# Redesigning a nanobody surface, swap by swap

Target, the RNA polymerase sigma factor 70 region 4 type 2 domain-containing protein from Bacteroidota: MTLQNVIEERALLKEFQSGDRIAFERIFRLYNTSLIFFATRLMASFEQVDPQEIVMDVFLKLHDKRTDFTTLSSIKAFLYISVKNSCLNAIEKEKVRLRRFDTYILDFDEAEQNVLSKIIQAEVLQELYAAIELLPEPYRIVMQKIIDGKSAKEISQELDIPVSTVNTQKSRAISLLKNNLSGAGIALLLLYF

Starting binder, a nanobody numbered sequentially from its first residue: DVQLVESGGGLVQAGGSLRLSCAASGFTSSYSIMYWGRQAPGKGREWVSGIITGFGATAYASSVKGRFTISRDNAKNTLYLQMNNLKPEDTALYYCVKKEYTGSGSNGDYYTKKYWGQGTQVTVSS

Here is the predicted structure of the unmutated complex.
């Protein structure tokens, strides 16, 4: 990152934290399209809530919390996490509602859970795997085993460490990865972990 | 008691233009979301365009991007939708919605209260 880019990012973030409209609009334009793409993939077969409405709600939440953010990468992470959580909550709320109706066909479509795997591109997977390879130990080995499908208990046994340590290392690894991934990479990380 | 009143609908030839208005009253929040939705006969509701009030952050459905423009007059508390190059498939009841932030839970949930207008009919003849 050049000195010019660091100065420009600091200026943008200072204005954003103060509630400046132009700064907010710039941040909105940086992420809105990719967040809609992400939300649309999460909401694929679920049409009760528009993905664009979810994304706009998250930006209003971002504004409310604006003073918490000192970097663009922390804003990006917050936006993707918030969109993920809002999408999953909407889906879960609808699944509970559908189970309560005695007159509907319980045609629960498991494709909702699998749509994201069909959409994820090989290039995004390669980005995530490359970022995991650059993690320092012990985080790299823990994340590799998680990708291999191992539970925290299995990892605990294989590495001879407590399950609580596995969970702590996973959480720290995720935090490190979020700072170095593209928006698509963060989306894939949040889907796997 | 928040009220939203739409106007500006009507009959227009394909390729024509209309400007819809949504006058809002009784609002207390400086920051909210306002959007236009539409419902064609026998179809579900479609989100058309939205704006985060207090900011110029706008979004558009792909079906209307480049043809429709959302805007807001803060002094009049009025939302607008400028619709150009109208097509027969744009025929619908157009309604405005306001969403006010009512709080967030400790679990990160975000809650809003929605207010709905009655809508204004747009009919595009071929």
């Amino acid at each position: 990152m050049t000195l010019q880019n660091v100065i420009e990012e600091r200026a943008l973030l200072k204005e954003f934290q103060s509630g400046d409209r132009i700064a907010f609009e710039r941040i909105f334009r940086l992420y809105n399209t990719s967040l809609i793409f992400f939300a649309t993939r999460l909401m694929a077969s679920f049409e009760q809530v528009d993905p664009q409405e979810i994304v706009m709600d998250v930006f209003l939440k971002l504004h409310d919390k604006r003073t918490d953010f000192t970097t663009l990468s922390s804003i990006k992470a917050f936006l993707y996490i918030s969109v993920k959580n809002s999408c999953l909550n909407a889906i879960e709320k609808e699944k509970v509602r559908l189970r309560r109706f005695d007159t509907y066909i319980l045609d629960f479509d498991e494709a909702e859970q699998n749509v994201l795997s069909k959409i994820i591109q090989a290039e995004v997977l390669q980005e995530l795997y490359a970022a995991i390879e650059l993690l320092p130990e012990p985080y790299r080995i823990v994340m590799q085993k998680i990708i291999d499908g191992k539970s925290a208990k299995e990892i605990s046994q294989e590495l001879d460490i407590p399950v609580s340590t596995v969970n702590t290392q996973k959480s720290r690894a995720i935090s490190l990865l979020k700072n170095n991934l593209s928006g698509a990479g963060i989306a894939l990380l949040l889907l796997y972990f | 008691d928040v009220q939203l009143v739409e106007s500006g609908g009507g009959l227009v030839q394909a390729g024509g233009s209309l400007r819809l208005s949504c006058a809002a009253s009784g609002f207390t929040s400086s920051y909210s979301i306002m959007y236009w939705g539409r419902q064609a006969p026998g179809k579900g509701r479609e989100w058309v365009s939205g704006i985060i009030t207090g900011f110029g952050a706008t979004a558009y459905a792909s079906s209307v991007k480049g043809r429709f423009t959302i805007s807001r007059d803060n002094a009049k508390n009025t939302l607008y939708l400028q619709m150009n190059n109208l097509k027969p498939e744009d025929t619908a009841l157009y309604y405005c919605v306001k969403k006010e932030y009512t709080g967030s839970g400790s679990n990160g949930d975000y809650y809003t209260k929605k207010y709905w207008g009655q809508g204004t009919q747009v009919t595009v003849s071929s």

Every structure here is modelled, and each verdict on binding is a computed one, taken from how a structure prediction model rated the interface; nothing was measured.

## Trial 1: G50R and F55Q

Q: The starting design is the first reference. Its G50, in CDR2, only grazes the target's M56, while F55, in the same loop, packs against R21, F24 and H63. What if they become R50 and Q55?

A: Predicted binding is greatly reduced, and the reference stands. The model settles on no reliable pose, so there are no new contacts to read. Q55 is polar where an aromatic ring met F24, which may contribute, but the pair can't be separated.

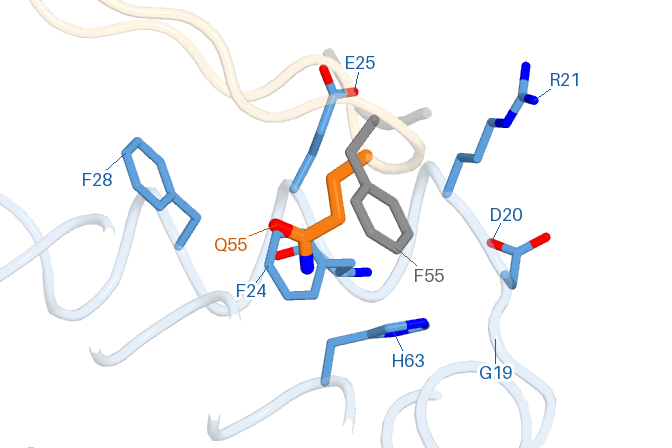
F55Q laid onto the reference's pose, near target residues R21, F24 and H63; old side chain gray, new one orange, target residues blue. In every panel, a dashed line is a polar contact in that particular model; some don't hold up in repeat predictions, and the text doesn't count them.

## Trial 2: I52A and Y101R

Q: I52, in CDR2, sits against the target's F24, F28 and M56. Y101, in CDR3, packs on D64. How do A52 and R101 compare?

A: The pair is predicted to be severely damaging, so neither swap is kept. Again no trustworthy pose emerges. Alanine offers less nonpolar surface to F24, F28 and M56, a likely part of the loss, though Y101R may share the blame.

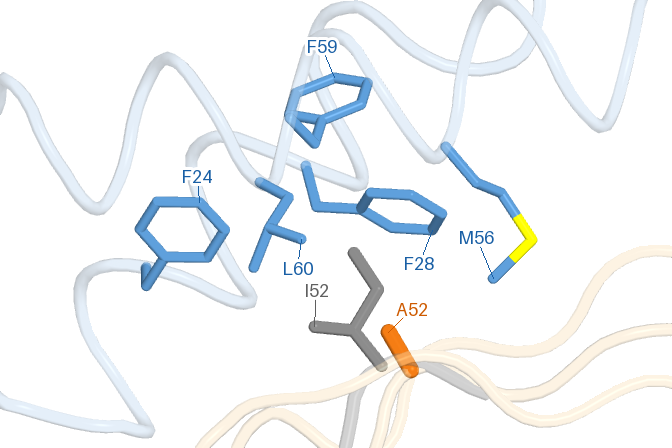
I52A beside target residues F24, F28 and M56.

## Trial 3: F55V and G103P

Q: F55 still packs on the target's R21, F24 and H63. G103, in CDR3, has no lasting contact with the target. What do V55 and P103 do?

A: Predicted binding is improved, and both swaps carry forward into a new reference. V55 keeps F24 and H63 but gives up R21; P103 still touches nothing. Elsewhere, the binder's Y110 leaves L60 and gains packing and an H-bond with D64. Valine probably suits F24 because it stays nonpolar, but the gain belongs to the pair.

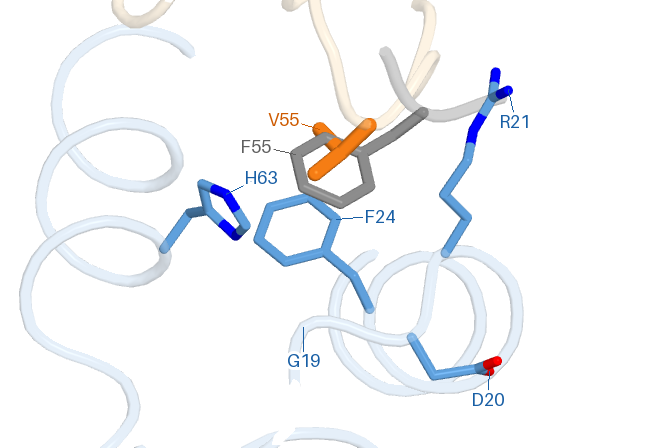
F55V beside target residues R21, F24 and H63.

## Trial 4: Y35K

Q: Y35, in CDR1, packs on the target's E53. Would a positively charged K35 do better beside that acid?

A: It is expected to hurt badly, and the reference stays put. The model finds no dependable pose, so the hoped-for charge pairing can't be confirmed. Opposite charge alone is apparently not enough here; lysine also lacks tyrosine's aromatic ring.

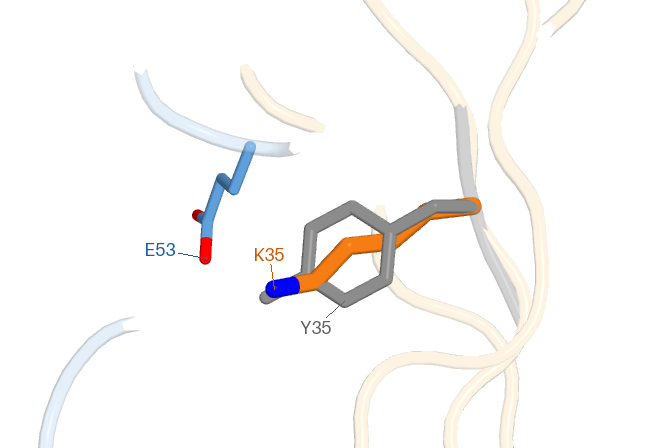
Y35K laid onto the reference's pose, near target residue E53.

## Trial 5: S32G and G50A

Q: S32, in CDR1, lightly brushes the target's L60, and G50 does the same to M56. What happens with G32 and A50?

A: Predicted binding falls sharply, and both swaps are dropped. G32 keeps its faint touch on L60, and A50 now packs on M56, while the binder's W47 loses that same methionine. These small changes don't explain so large a drop.

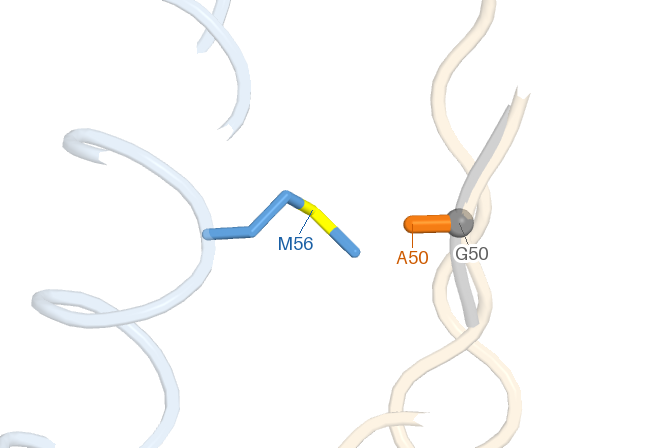
G50A beside target residue M56.

## Trial 6: I52R

Q: In the current reference, I52 packs on the target's F24, M56 and F59. Can a long, charged R52 take its place?

A: This swap, tried alone, is predicted to be highly damaging, and I52 remains. No confident arrangement is left to inspect. The likely reason is polarity: a positive charge is a poor match for two phenylalanines and a methionine.

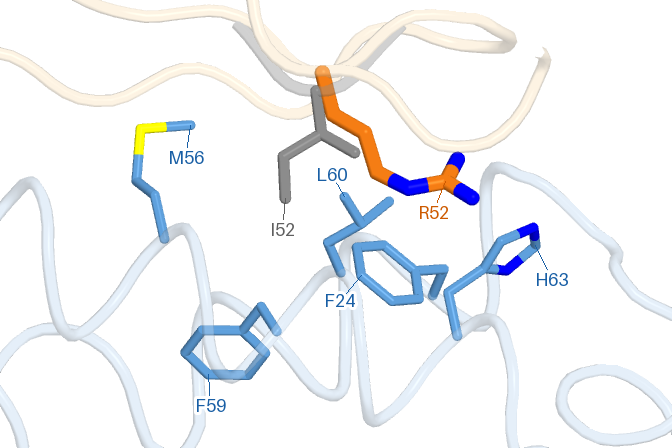
I52R laid onto the reference's pose, near target residues F24, M56 and F59.

## Trial 7: G50I and G56Q

Q: G50 has its slight contact with the target's M56, and G56, also in CDR2, has no steady one. What do I50 and Q56 add?

A: Predicted binding is reduced, so the reference is unchanged. I50 packs on M56, and Q56 reaches R21 and E25. The binder's W47 gains an H-bond to D50 and A59 packs on Q52, but Y35 loses E53 and W47 loses M56. Bulk at position 50 may be disturbing its neighbours.

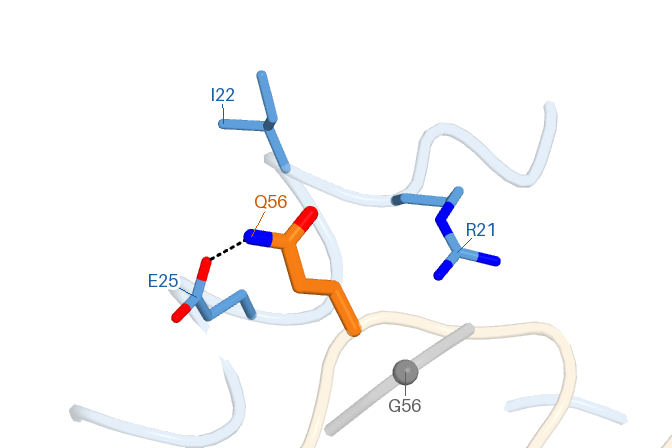
G56Q beside target residues R21 and E25.

## Trial 8: G50W and Y101K

Q: G50 barely meets the target's M56. Y101 now packs on D57 and L60 and H-bonds to D57. What if they become W50 and K101?

A: The combination is expected to hurt, and it is set aside. W50 covers F28, M56 and F59, and K101 forms a salt bridge with D64. However, the whole pose shifts: the binder's I52 loses M56, W47 loses D50, and G54's backbone H-bond to R21 disappears. The large tryptophan probably forces some of that movement.

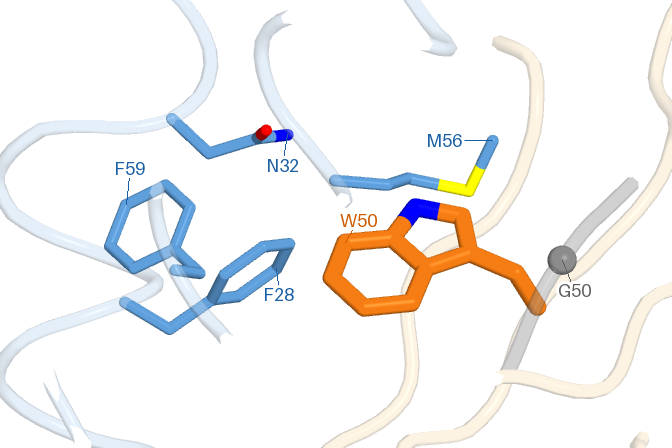
G50W beside target residues F28, M56 and F59.

## Trial 9: Y35F and Y101W

Q: Y35 packs on the target's E53; Y101 packs on D57 and L60, with an H-bond to D57. Are F35 and W101 workable replacements?

A: They are predicted to be tolerated, with binding about the same, so the reference is retained. F35 still packs on E53. W101 loses D57 but holds L60 and adds K61 and D64. Both replacements stay aromatic, which may be why little changes.

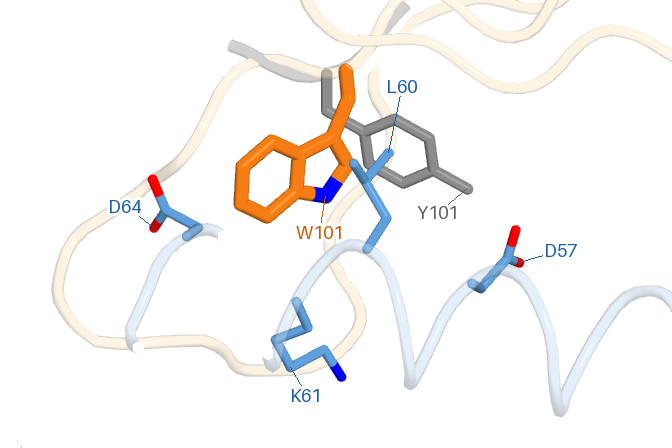
Y101W beside target residues D57, L60, K61 and D64.

## Trial 10: Y35F and A59R

Q: Y35F returns, again at a residue packed on the target's E53. Its partner is A59, in CDR2, which packs on M56. What does R59 bring?

A: A steep loss of predicted binding, and neither swap is adopted. F35 keeps E53. R59 gains a salt bridge with E25 and packs on F28 and N32, but it sits close to the like-charged R29, and the binder's A57 loses F28. That repulsion is a plausible cause; Y35F was tolerated in its earlier pairing, though this trial doesn't isolate A59R.

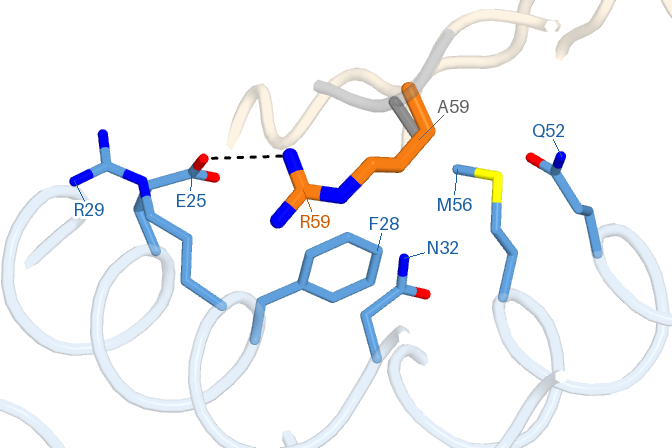
A59R beside target residues E25, F28, R29 and M56.

## Trial 11: A57V

Q: A57, in CDR2, packs on the target's F24 and F28. Does the slightly larger V57 change much?

A: Predicted binding is improved, and with no partner swap the credit is A57V's. It joins the reference. V57 keeps both phenylalanines and adds E25. Nearby, the binder's A59 gains Q52 while W47 loses M56. The extra nonpolar surface against F24 and F28 is the likely benefit.

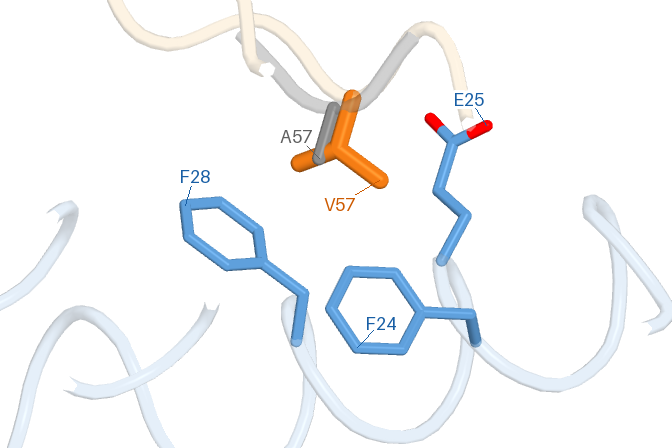
A57V beside target residues F24, E25 and F28.

## Trial 12: Y31R and S106N

Q: Y31, in CDR1, packs on the target's L60 and D64 and H-bonds to D64. S106, in CDR3, has no steady contact. What follows from R31 and N106?

A: The pair is predicted to be advantageous, and both swaps enter the reference. R31 gives up L60 but forms a salt bridge with D64; N106 still meets nothing. The binder's I52 picks up L60, while I33 loses D57. Pairing a positive charge with an acid probably helps, though N106's share is unknown.

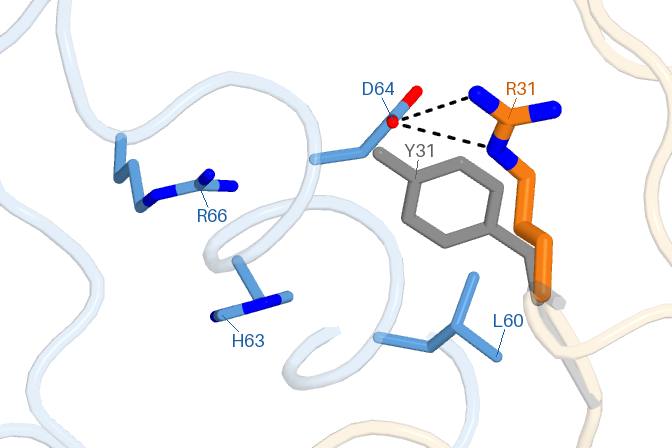
Y31R beside target residues L60 and D64.

## Trial 13: G54P and Y101F

Q: G54, in CDR2, has no steady contact at this stage. Y101 packs on the target's D57 and L60 and H-bonds to D57. What do P54 and F101 change?

A: They are expected to help, and both are carried forward. P54 packs on L60 and H63. F101 loses the H-bond but keeps D57 and L60 and adds K61. The binder's I33 regains D57, and Y110 reaches K65. New nonpolar surface from P54 is one likely contributor, but the two effects aren't separated.

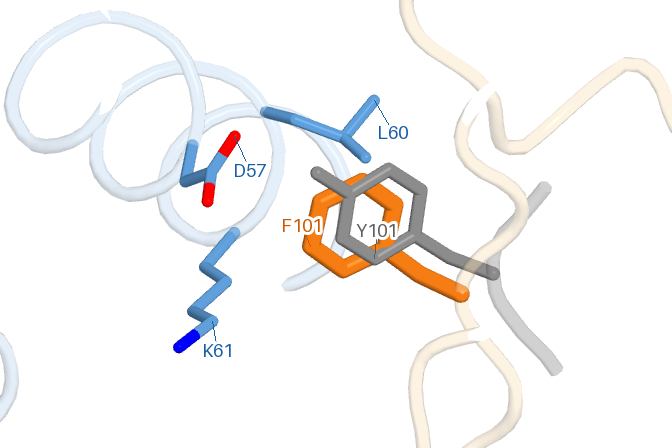
Y101F beside target residues D57, L60 and K61.

## Trial 14: Y35N and Y110L

Q: Y35 now both packs on and H-bonds to the target's E53. Y110, in CDR3, packs on K61, D64 and K65 and H-bonds to D64. Can N35 and L110 stand in?

A: Predicted binding is essentially unchanged, so the reference stays. N35 has no steady contact, and L110 keeps only K61. The binder's I52 also loses F24, and K114 loses its salt bridge with E53. The contacts don't explain why so many losses cost so little.

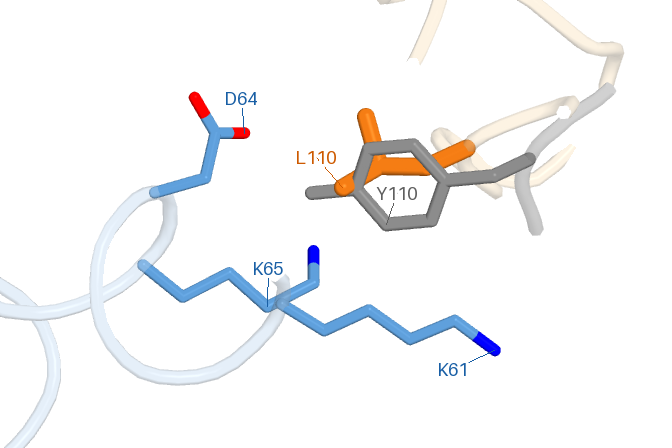
Y110L beside target residues K61, D64 and K65.

## Trial 15: G50D

Q: G50 still makes only a passing contact with the target's M56. How does a negatively charged D50 fare, with nothing else altered?

A: It is predicted to be strongly damaging, and G50 is kept. The binder's D50 packs on M56, and V55 gains R21. In exchange, Y35 loses its H-bond to E53, W47 loses the target's own D50, and P54 loses L60. Since nonpolar side chains also did poorly here in pairs, limited room may matter as much as charge.

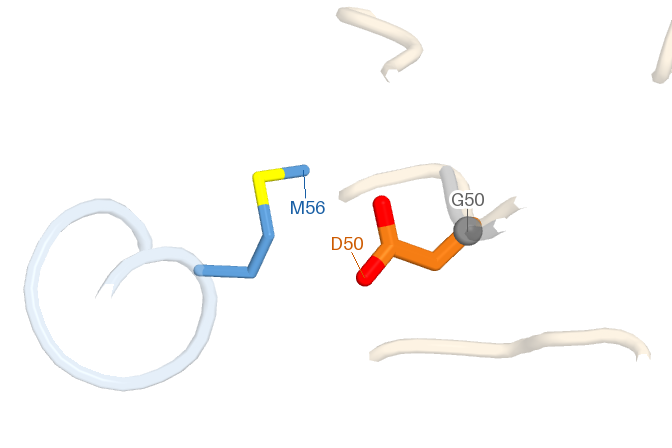
G50D beside target residue M56.

## Trial 16: K99P and G108S

Q: K99, in CDR3, forms salt bridges with the target's E53 and D57 and packs on D57. G108, in the same loop, only skims K65. What happens with P99 and S108?

A: Predicted binding is greatly reduced, and both swaps are rejected. P99 packs on E53 without any salt bridge, and S108 lands on N85 in a shifted pose. The binder's R31 loses its packing on D64, and I52 loses F24 and F59. Removing a positive charge that faced two acids is a likely cause, though G108S isn't ruled out.

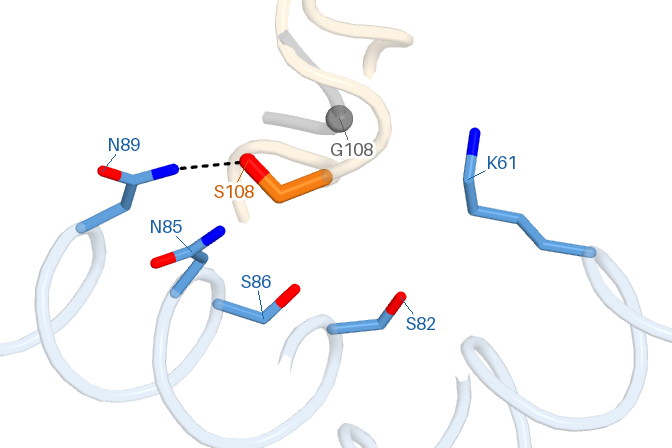
G108S, with the old binder laid onto the new pose, near target residues K61 and N85.

## Trial 17: I33P and Y35R

Q: I33, in CDR1, packs on the target's M56, D57 and L60. Y35 packs on and H-bonds to E53. Would P33 and R35 serve as well?

A: They are expected to hurt severely, so the reference keeps I33 and Y35. P33 holds only L60. R35 does form a salt bridge with E53, yet the binder's R31 loses packing on D64, I52 loses F59, and Y110 loses its H-bond to D64. The new charge pair evidently doesn't compensate, but which swap does the harm is unclear.

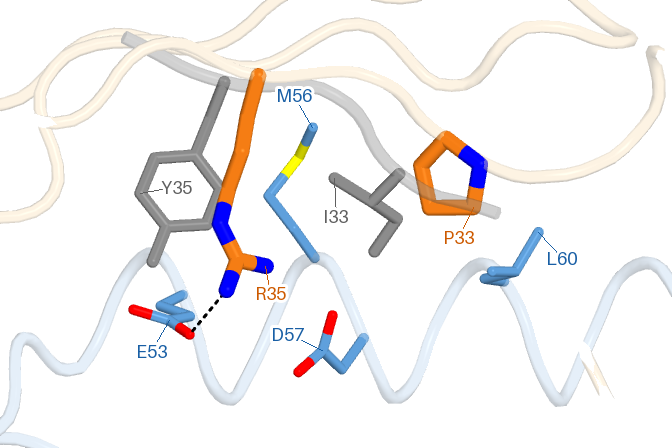
I33P and Y35R beside target residues E53, M56, D57 and L60.

## The overall best

The best design is the reference set in trial 13. It combines Y31R, G54P, F55V, A57V, Y101F, G103P and S106N, and its predicted binding is far better than the starting design's.

Final binder: DVQLVESGGGLVQAGGSLRLSCAASGFTSSRSIMYWGRQAPGKGREWVSGIITPVGVTAYASSVKGRFTISRDNAKNTLYLQMNNLKPEDTALYYCVKKEFTPSGNNGDYYTKKYWGQGTQVTVSS

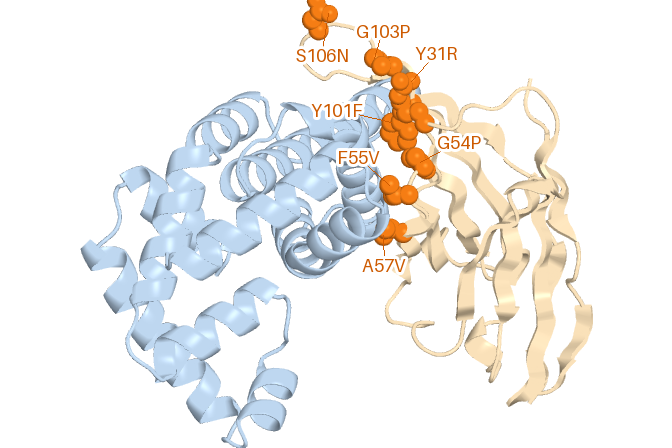
The whole final complex, with the target pale blue, the binder pale orange, and side chains that differ from the start as orange spheres.

## What this target wants from a binder

The predictions favor a nonpolar CDR2 against the target's helices. I52 faces F24, M56, F59 and L60; arginine alone fails there, and alanine fails in a pair. V57 is the clearest gain, since it was tested alone. V55 and P54 also suit this surface, though each arrived with a partner.

Around that patch, the predictions favor positive charge placed to meet acids: R31 at D64, and K99 at E53 and D57. Placement matters, because lysine or arginine at position 35 does badly despite E53 nearby. Phenylalanine and asparagine there were each tolerated in one pairing. At position 101, aromatic side chains fare better than lysine or arginine, though always in paired trials.

What to avoid: any side chain at position 50, where aspartate fails alone and every other replacement fails in company; probably arginine at 59, close to R29; and proline at 33 or 99, with the caveat that each was tried alongside another swap.